An arginine, long and positively charged, stands out among the leucines, valines and threonines of a mostly helical site on the target, a bacterial protein of the DUF3572 family. The binder is a nanobody of 126 residues. All structures and effects on binding here are computed, not measured, and may be mistaken.

The target sequence, possibly one domain of the protein, is: MMKKSPPISTDTARDIAISALTFLTVDEARLSRFLDVTGWTPATLVSPESRETILITALDHLMGAEDLLLTFAAAHGLDPEDVALAHRAVQGIGGFAGDTGG

The starting nanobody is: EVQLVESGGGLVQAGDSLRLSCTASGRTSGIISTAWFRQAPGKEREFVSVIWRLLGVTDYADSVRGRFSISADSAKNTVYLQMNSLKPEDTAVYYCAVSGRLSVDLYRRPEGYDHWGQGTQVTVSS

The two are predicted to dock like this:
């Protein structure tokens, strides 16, 4: 039986997502892998129109790549469960009222 | 900790060119973006240009697009702003600033940047 983690605030989830995107883009190999998997262009990563979608995509990428997830979590003093909570918070906010592309 | 030093400012005539440098020292490995802002007397700091070196992306304020060019020399931890066809309205203190986060919505605003240089004066006489 797992202990429930406390709820994560929207602000904290966004901060973790921004950190994840930064982690993926500060290193050339991680950036190349991220762009290859997602099909995003570099310009999209800094576009205000894509802002919310790209944050969700960054966490999706970490959650699908255990090597990246564990490295990210260790580098930021997080447990992998904290990253999973942030991932669900940015996805599961049905009223996540970000701009849609374009 | 990161320290930024701007250089290359001065007094020039309209139509001249000038090249500003922003050299970063300290813990520079975490820098994601470098930007130039400027502040004319009595005005707010305004965005001039930004470079995301690893992304290979740059952007410019409309007022300088086509005249200014931003570039980086990673070996020297230096970002340059080449300013061509200078106009009296380009007169300002020019600041460089860096961010350690990929701020997708604040890069044109001073709030998107963590560290700032002291500024270098550019004066363009007519």
């Amino acid at each position: 039986m797992m202990k429930k983690s406390p709820p994560i605030s929207t602000d904290t989830a966004r901060d973790i997502a921004i950190s994840a995107l930064t982690f993926l883009t500060v290193d050339e190999a991680r950036l190349s892998r991220f762009l290859d998997v997602t099909g995003w262009t570099p310009a999209t990563l800094v576009s205000p129109e894509s802002r919310e979608t790209i944050l969700i995509t960054a966490l999706d990428h970490l959650m699908g790549a255990e090597d990246l997830l564990l490295t990210f979590a260790a580098a930021h003093g997080l447990d992998p469960e904290d990253v999973a909570l942030a991932h669900r918070a940015v996805q599961g906010i049905g009223g996540f009222a970000g701009d849609t592309g374009g | 900790e990161v320290q930024l030093v701007e250089s290359g400012g001065g007094l020039v005539q309209a139509g001249d060119s000038l090249r500003l440098s922003c050299t970063a020292s300290g813990r520079t490995s975490g820098i994601i973006s470098t930007a130039w802002f400027r502040q004319a007397p009595g005005k707010e700091r305004e965005f001039v240009s930004v470079i995301w070196r690893l992304l290979g992306v740059t952007d410019y304020a409309d007022s300088v697009r086509g005249r200014f060019s931003i570039s980086a020399d990673s070996a020297k931890n230096t970002v340059y702003l080449q300013m061509n066809s200078l106009k009296p309205e380009d007169t300002a203190v020019y600041y460089c600033a860096v961010s350690g986060r990929l701020s997708v919505d604040l890069y044109r605003r001073p709030e998107g940047y963590d560290h700032w240089g002291q500024g270098t004066q550019v004066t363009v006489s007519s």

Numbering runs sequentially along each chain and follows no antibody scheme. The arginine is the target's Arg51, and at the start it forms a salt bridge with the binder's Asp105 in the CDR3 loop. From the same loop, Val104 meets target Val46 and Arg51, while Leu102 lies against target Leu21 and Thr25. CDR1 contributes Ile32, and CDR2 contributes Trp52, Leu54, Leu55 and Val57. Every change is made in the binder and judged against the reference, meaning the best design so far.

What does one extra carbon do in CDR3, with p.Val104Ile? It is predicted to be tolerated, with no clear gain or loss. Isoleucine touches target Val46 and Arg51 just as valine does, so the added carbon seems to find no new partner. The reference keeps valine.

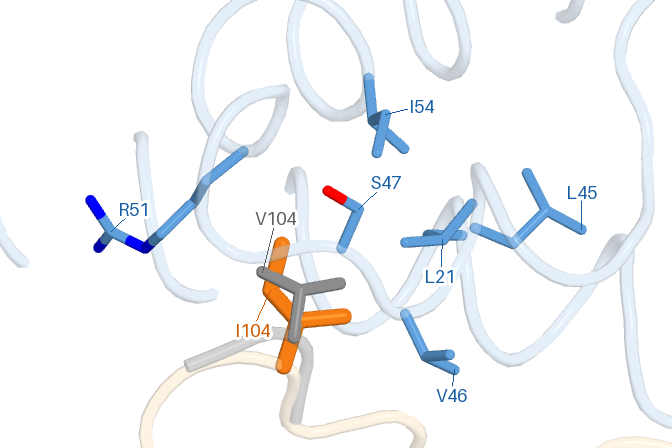
The change p.Val104Ile near target Val46 and Arg51, with the old side chain gray, the new one orange and target residues blue. Throughout, dashed lines are the polar contacts of just the one model drawn; the text counts only contacts that most of the models share.

How does the nanobody respond to p.Leu54Tyr together with p.Leu102Thr? It is predicted to bind far worse. In the reference, Leu54 rests on target Val26 and Asp27, and Leu102 covers target Leu21 and Thr25 while making a backbone hydrogen bond with Thr22. The new design cannot be placed reliably on the target. Tyrosine adds bulk and threonine removes hydrophobic surface, so either could be responsible.

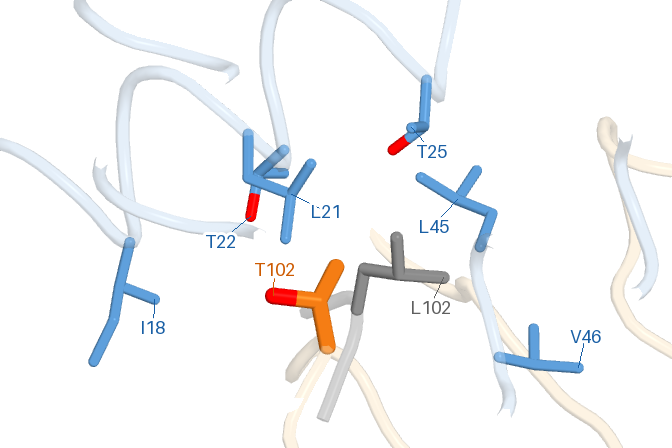
The change p.Leu102Thr with target Leu21, Thr22 and Thr25.

What comes of an aromatic ring in CDR1, with p.Ile32Phe? This design is a poorer predicted binder. Ile32 sits against target Thr22 and Val26, but with phenylalanine the model settles on no dependable binding position. A broad, rigid ring may fit badly where a compact side chain lies. Isoleucine stays.

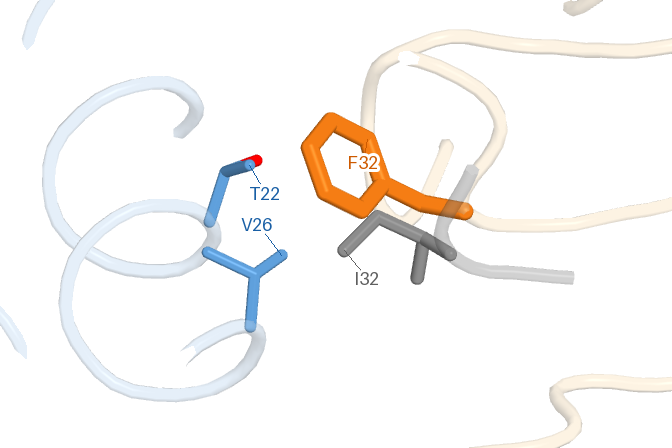
The change p.Ile32Phe beside target Thr22 and Val26.

And what of the same ring in CDR3, with p.Leu102Phe? The change is predicted to be strongly advantageous. Phenylalanine keeps leucine's contacts with target Leu21 and Thr25, along with the backbone hydrogen bond, and also presses against Thr22, Leu45 and Val46. It probably fills a hydrophobic space that leucine only partly occupies, joining two helical stretches of the target. This design becomes the reference.

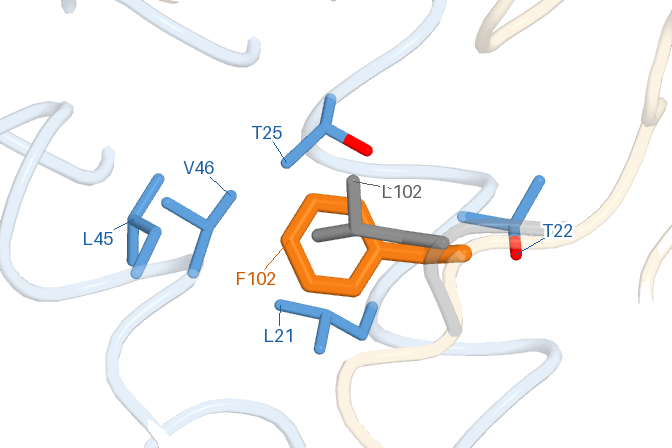
The change p.Leu102Phe among target Leu21, Thr22, Thr25, Leu45 and Val46.

Next door, what is the effect of p.Ser103Gly? By the model, the design is less likely to bind. Neither serine nor glycine has a lasting contact with the target, yet the neighboring Phe102 stops packing against target Thr22. Glycine frees the backbone, which may loosen the loop that presents the ring. Serine is retained.

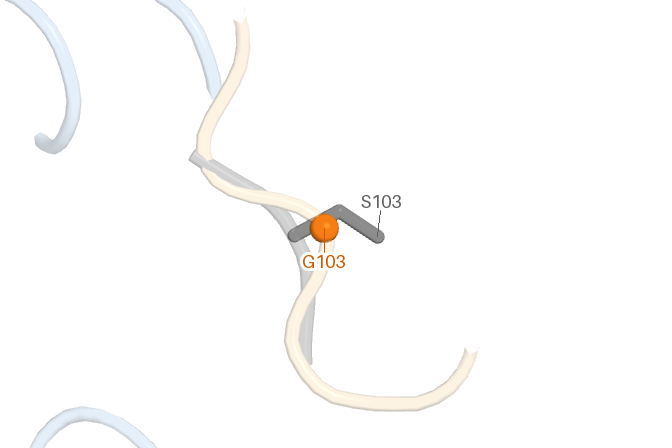
The change p.Ser103Gly, with no target residue near enough to be drawn.

How does a polar side chain fare in CDR1, with p.Ile32Gln? Predicted binding is about the same. Glutamine gives up the contact with target Thr22, keeps Val26 and forms a hydrogen bond to Thr25. Elsewhere, binder Arg53 bonds to the backbone of target Val26, and binder Val57 reaches target Val46. These gains seem only to balance the loss of isoleucine, so the reference is unchanged.

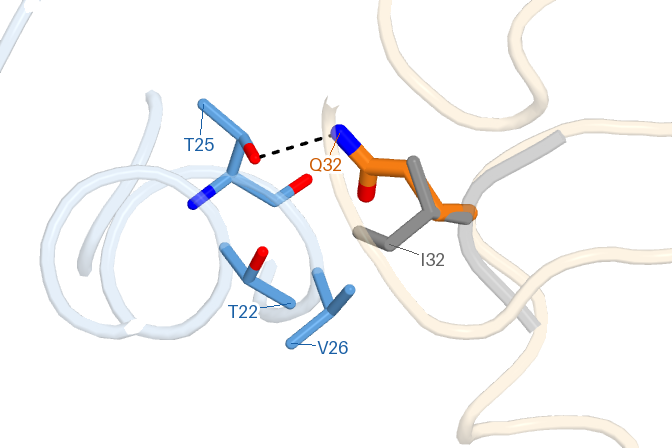
The change p.Ile32Gln with target Thr22, Thr25 and Val26.

What follows when CDR2 takes both p.Leu55Lys and p.Val57Pro? The pair is predicted to be severely damaging. In the reference, Leu55 nestles among target Leu31, Pro42 and Leu45, and Val57 also touches Pro42. No trustworthy complex emerges after the changes. Lysine brings charge to a hydrophobic patch and proline restricts the backbone, but this design cannot separate their effects.

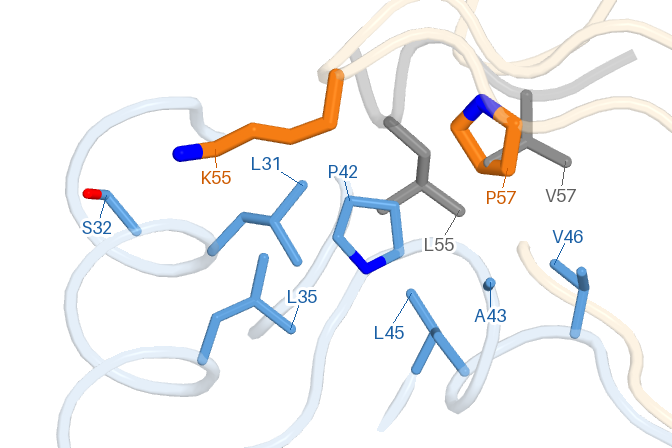
The changes p.Leu55Lys and p.Val57Pro near target Leu31, Pro42 and Leu45.

What about two shorter side chains, p.Leu54Val and p.Asp105Thr? The result is a much poorer predicted binder. Valine keeps target Val26 but trades Asp27 for Glu28 and Leu31. Threonine still touches target Arg51, though it cannot make the salt bridges that Asp105 has with Arg14 and Arg51 in the reference. Binder Leu55 also loses target Leu45, and Phe102 loses Thr25. The missing charge and the disturbed packing may both contribute, and neither change is kept.

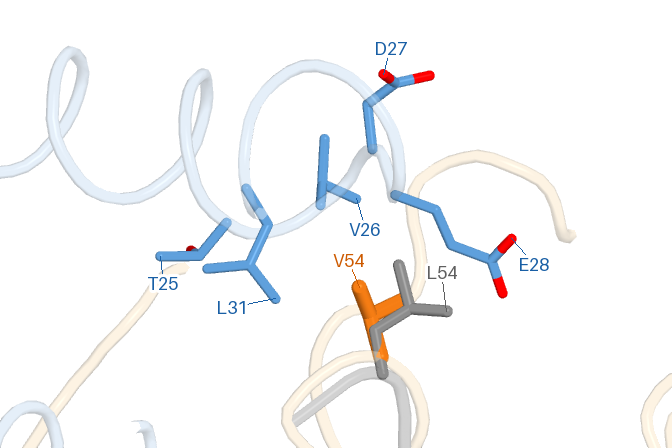
The change p.Leu54Val with target Val26, Asp27, Glu28 and Leu31.

Does it matter where a side chain branches, as in p.Ile32Leu? The design is predicted to bind worse. Leucine touches target Thr25 in place of Thr22 and Val26, and binder Leu55 loses target Pro42. The two isomers have the same atoms, so shape appears to count here. Leucine neither reproduces isoleucine's fit nor offers the hydrogen bond that may compensate in glutamine.

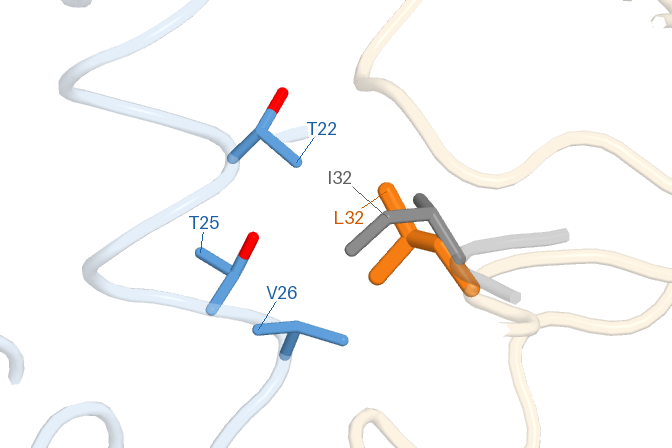
The change p.Ile32Leu beside target Thr22, Thr25 and Val26.

What does p.Leu55Lys do by itself? By the model, it makes binding far less likely. Leucine's contacts with target Leu31, Pro42 and Leu45 give way to a complex too uncertain to interpret. Lysine is therefore enough for a large predicted loss without the proline, plausibly because its charge would have to shed water among nonpolar neighbors. Leu55 remains.

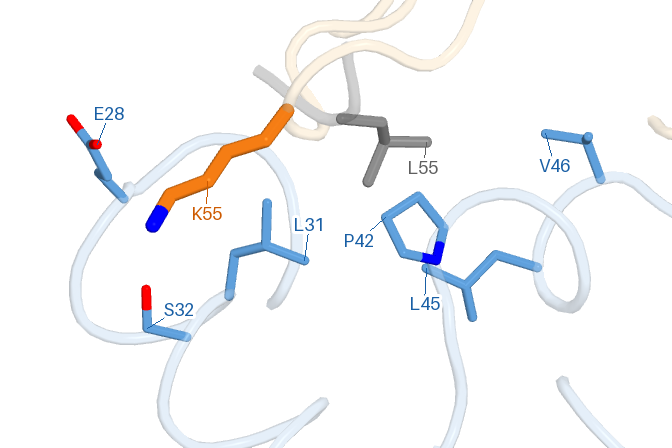
The change p.Leu55Lys near target Leu31, Pro42 and Leu45.

Where do p.Leu54Ile and p.Phe102Trp lead in combination? They are predicted to be highly damaging. Isoleucine keeps target Val26 and swaps Asp27 for Glu28. Tryptophan retains most of phenylalanine's contacts, including the backbone hydrogen bond, but no longer packs against target Thr22. Binder Leu55 loses target Pro42, and Asp105 loses its salt bridge to Arg14. These scattered losses suggest a shifted fit that cannot be assigned to one change, and both are dropped.

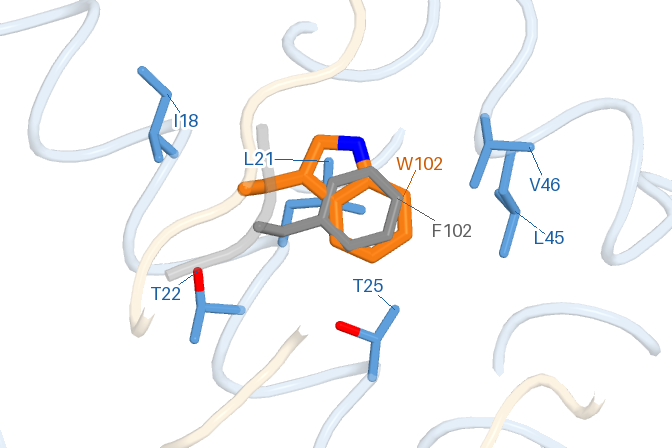
The change p.Phe102Trp among target Leu21, Thr22, Thr25, Leu45 and Val46.

What happens when an amide replaces a leucine, in p.Leu54Asn? This design is a better predicted binder. Where leucine leans on target Val26 and Asp27, asparagine makes hydrogen bonds to the backbone of Thr25 and Val26. Those residues lie where a helix gives way to a loop, a place where backbone groups often lack partners, which may explain why a small amide suits it. The gain comes even though Asp105 loses its salt bridge to target Arg14. Asn54 joins Phe102 in the new reference.

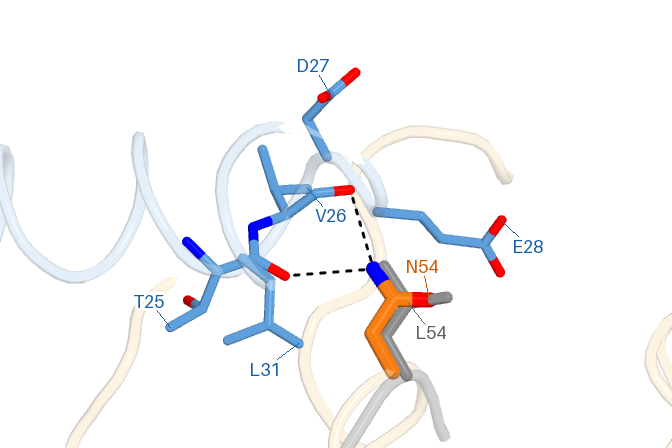
The change p.Leu54Asn with target Thr25, Val26 and Asp27.

How do p.Leu55Ile and p.Gly100Lys work out together? The design is predicted to bind much worse. Isoleucine holds target Pro42 and Leu45 but exchanges Leu31 for Thr25, while lysine, like glycine, only grazes target Thr22. Binder Asn54 loses its bond to the Thr25 backbone, and Val104 loses target Val46. Different branching in CDR2 or the removal of a flexible glycine from CDR3 could each unsettle the fit. The reference stands.

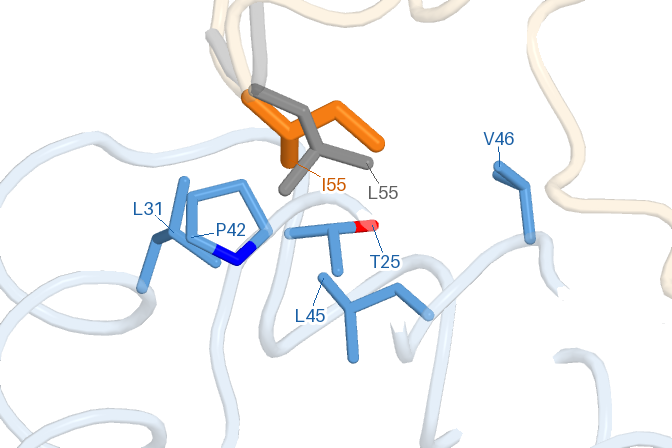
The change p.Leu55Ile with target Thr25, Leu31, Pro42 and Leu45.

What is the result of p.Ile31Gln with p.Trp52Phe? Binding is less likely, by the model. Binder Ile31 only brushes target Val26, and glutamine there has no consistent partner. Phenylalanine still touches target Val46 as tryptophan does, but binder Leu55 loses target Pro42 and Val104 loses Val46. The larger ring may help support its neighbors, though the two changes are not tested apart. Neither is carried forward.

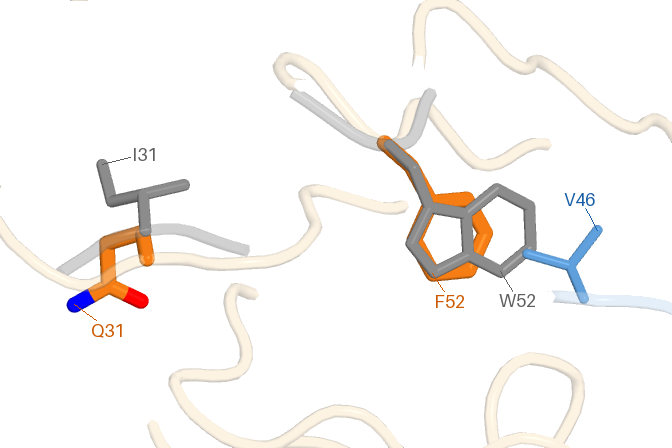
The changes p.Trp52Phe and p.Ile31Gln, shown with target Val46.

What does the same charge on a longer arm do, in p.Asp105Glu? It is predicted to be damaging. Glutamate keeps aspartate's packing and salt bridge with target Arg51 and adds a bridge to Arg14, so the contacts do not explain the loss. A more flexible side chain may cost more to hold in place. Aspartate stays.

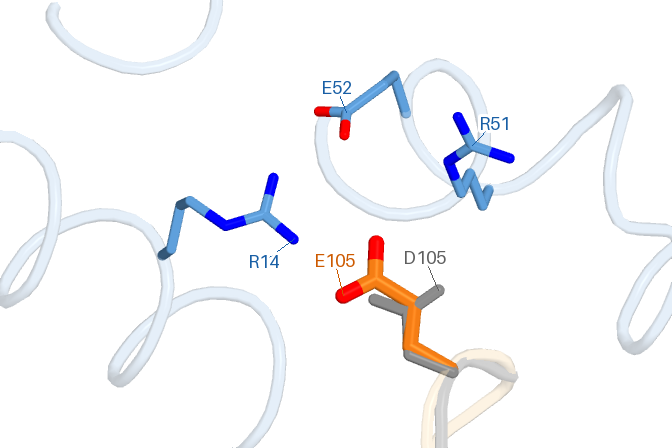
The change p.Asp105Glu with target Arg14 and Arg51.

How does p.Phe102Trp behave alone, now that Asn54 is present? The design is a poorer predicted binder. In this background both rings touch target Leu21, Thr25, Leu45 and Val46, and the backbone hydrogen bond to Thr22 persists. The contacts offer no explanation, but tryptophan may be too large for a space that phenylalanine fills more fully than leucine. Phe102 is retained.

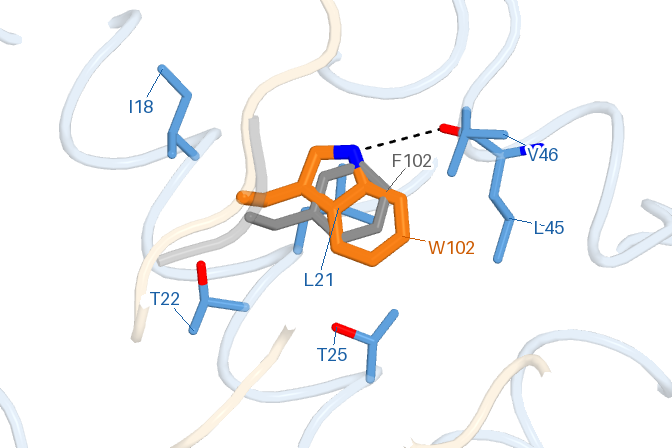
The change p.Phe102Trp with target Leu21, Thr25, Leu45 and Val46.

What do the adjacent changes p.Ser103Asp and p.Val104Ile bring? Together they are predicted to be advantageous. Aspartate lies against target Ile18, where serine has no regular contact, and isoleucine keeps valine's contacts with Val46 and Arg51. Since p.Val104Ile alone is neutral in the starting design, aspartate may be the larger contributor, but it is never tested alone. Both changes enter the reference.

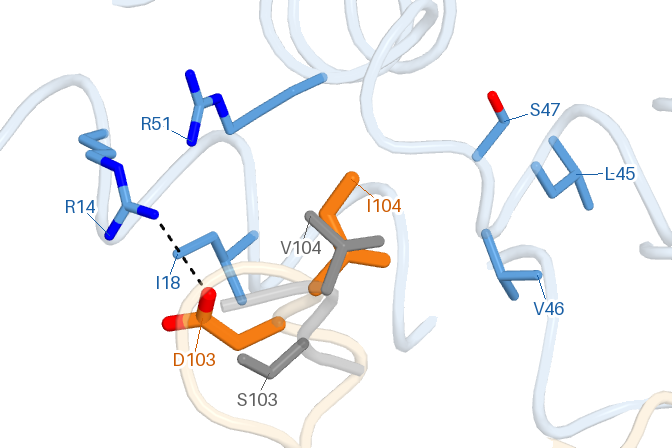
The changes p.Ser103Asp and p.Val104Ile near target Ile18, Val46 and Arg51.

What does a small nonpolar side chain do in CDR2, with p.Leu55Ala? The design is predicted to bind far worse. Alanine scarcely reaches target Leu31, Pro42 and Leu45, all of which leucine touches. Binder Ile104 gains a contact with the target's own Leu55, but Asp105 loses both its packing and its salt bridge with target Arg51. Being nonpolar is apparently not enough here without the size to fill the patch. The binder keeps its leucine.

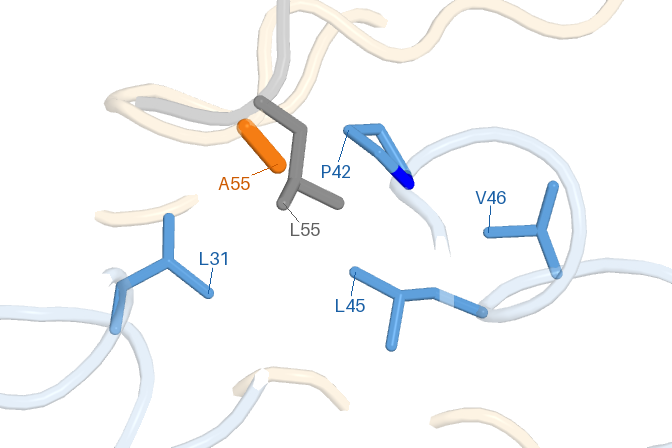
The change p.Leu55Ala with target Leu31, Pro42 and Leu45.

The best design overall carries p.Leu54Asn, p.Leu102Phe, p.Ser103Asp and p.Val104Ile. It is predicted to bind far better than the starting nanobody, and its interface is modelled with confidence.

Its sequence is: EVQLVESGGGLVQAGDSLRLSCTASGRTSGIISTAWFRQAPGKEREFVSVIWRNLGVTDYADSVRGRFSISADSAKNTVYLQMNSLKPEDTAVYYCAVSGRFDIDLYRRPEGYDHWGQGTQVTVSS

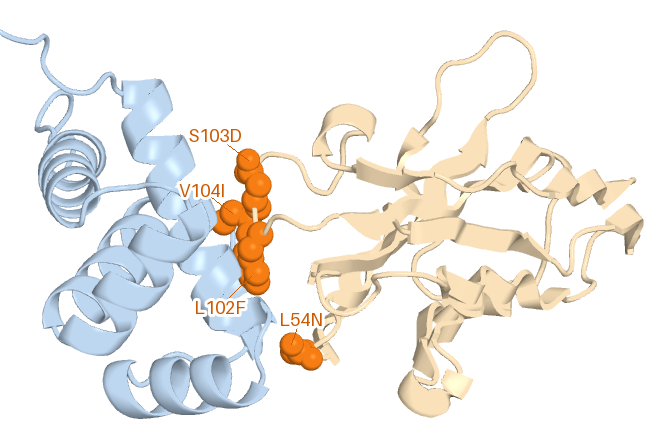
The whole final complex, with the target pale blue, the binder pale orange and the side chains that differ from the start as orange spheres.

Against this target, the predictions favor two well-fitted hydrophobic anchors. Binder Phe102 spans target Leu21, Thr22, Thr25, Leu45 and Val46, and does better than either the smaller leucine or the larger tryptophan. Binder Leu55 covers target Leu31, Pro42 and Leu45, where both the charged lysine and the short alanine bring large predicted losses. Around these anchors, binder Trp52, Val57 and Ile104 all meet target Val46. Position 32 suits isoleucine or glutamine, with leucine and phenylalanine best avoided.

The favored polar residues each have a specific partner. A small amide at binder position 54 bonds to the backbone of target Thr25 and Val26. Asp105, preferred over glutamate, pairs with target Arg14 and Arg51 in the best design, where binder Arg101 also pairs with target Asp15. Between Phe102 and Asp105, the predictions favor Asp103 together with Ile104 and disfavor glycine at 103, which may loosen the loop that carries so much of the interface.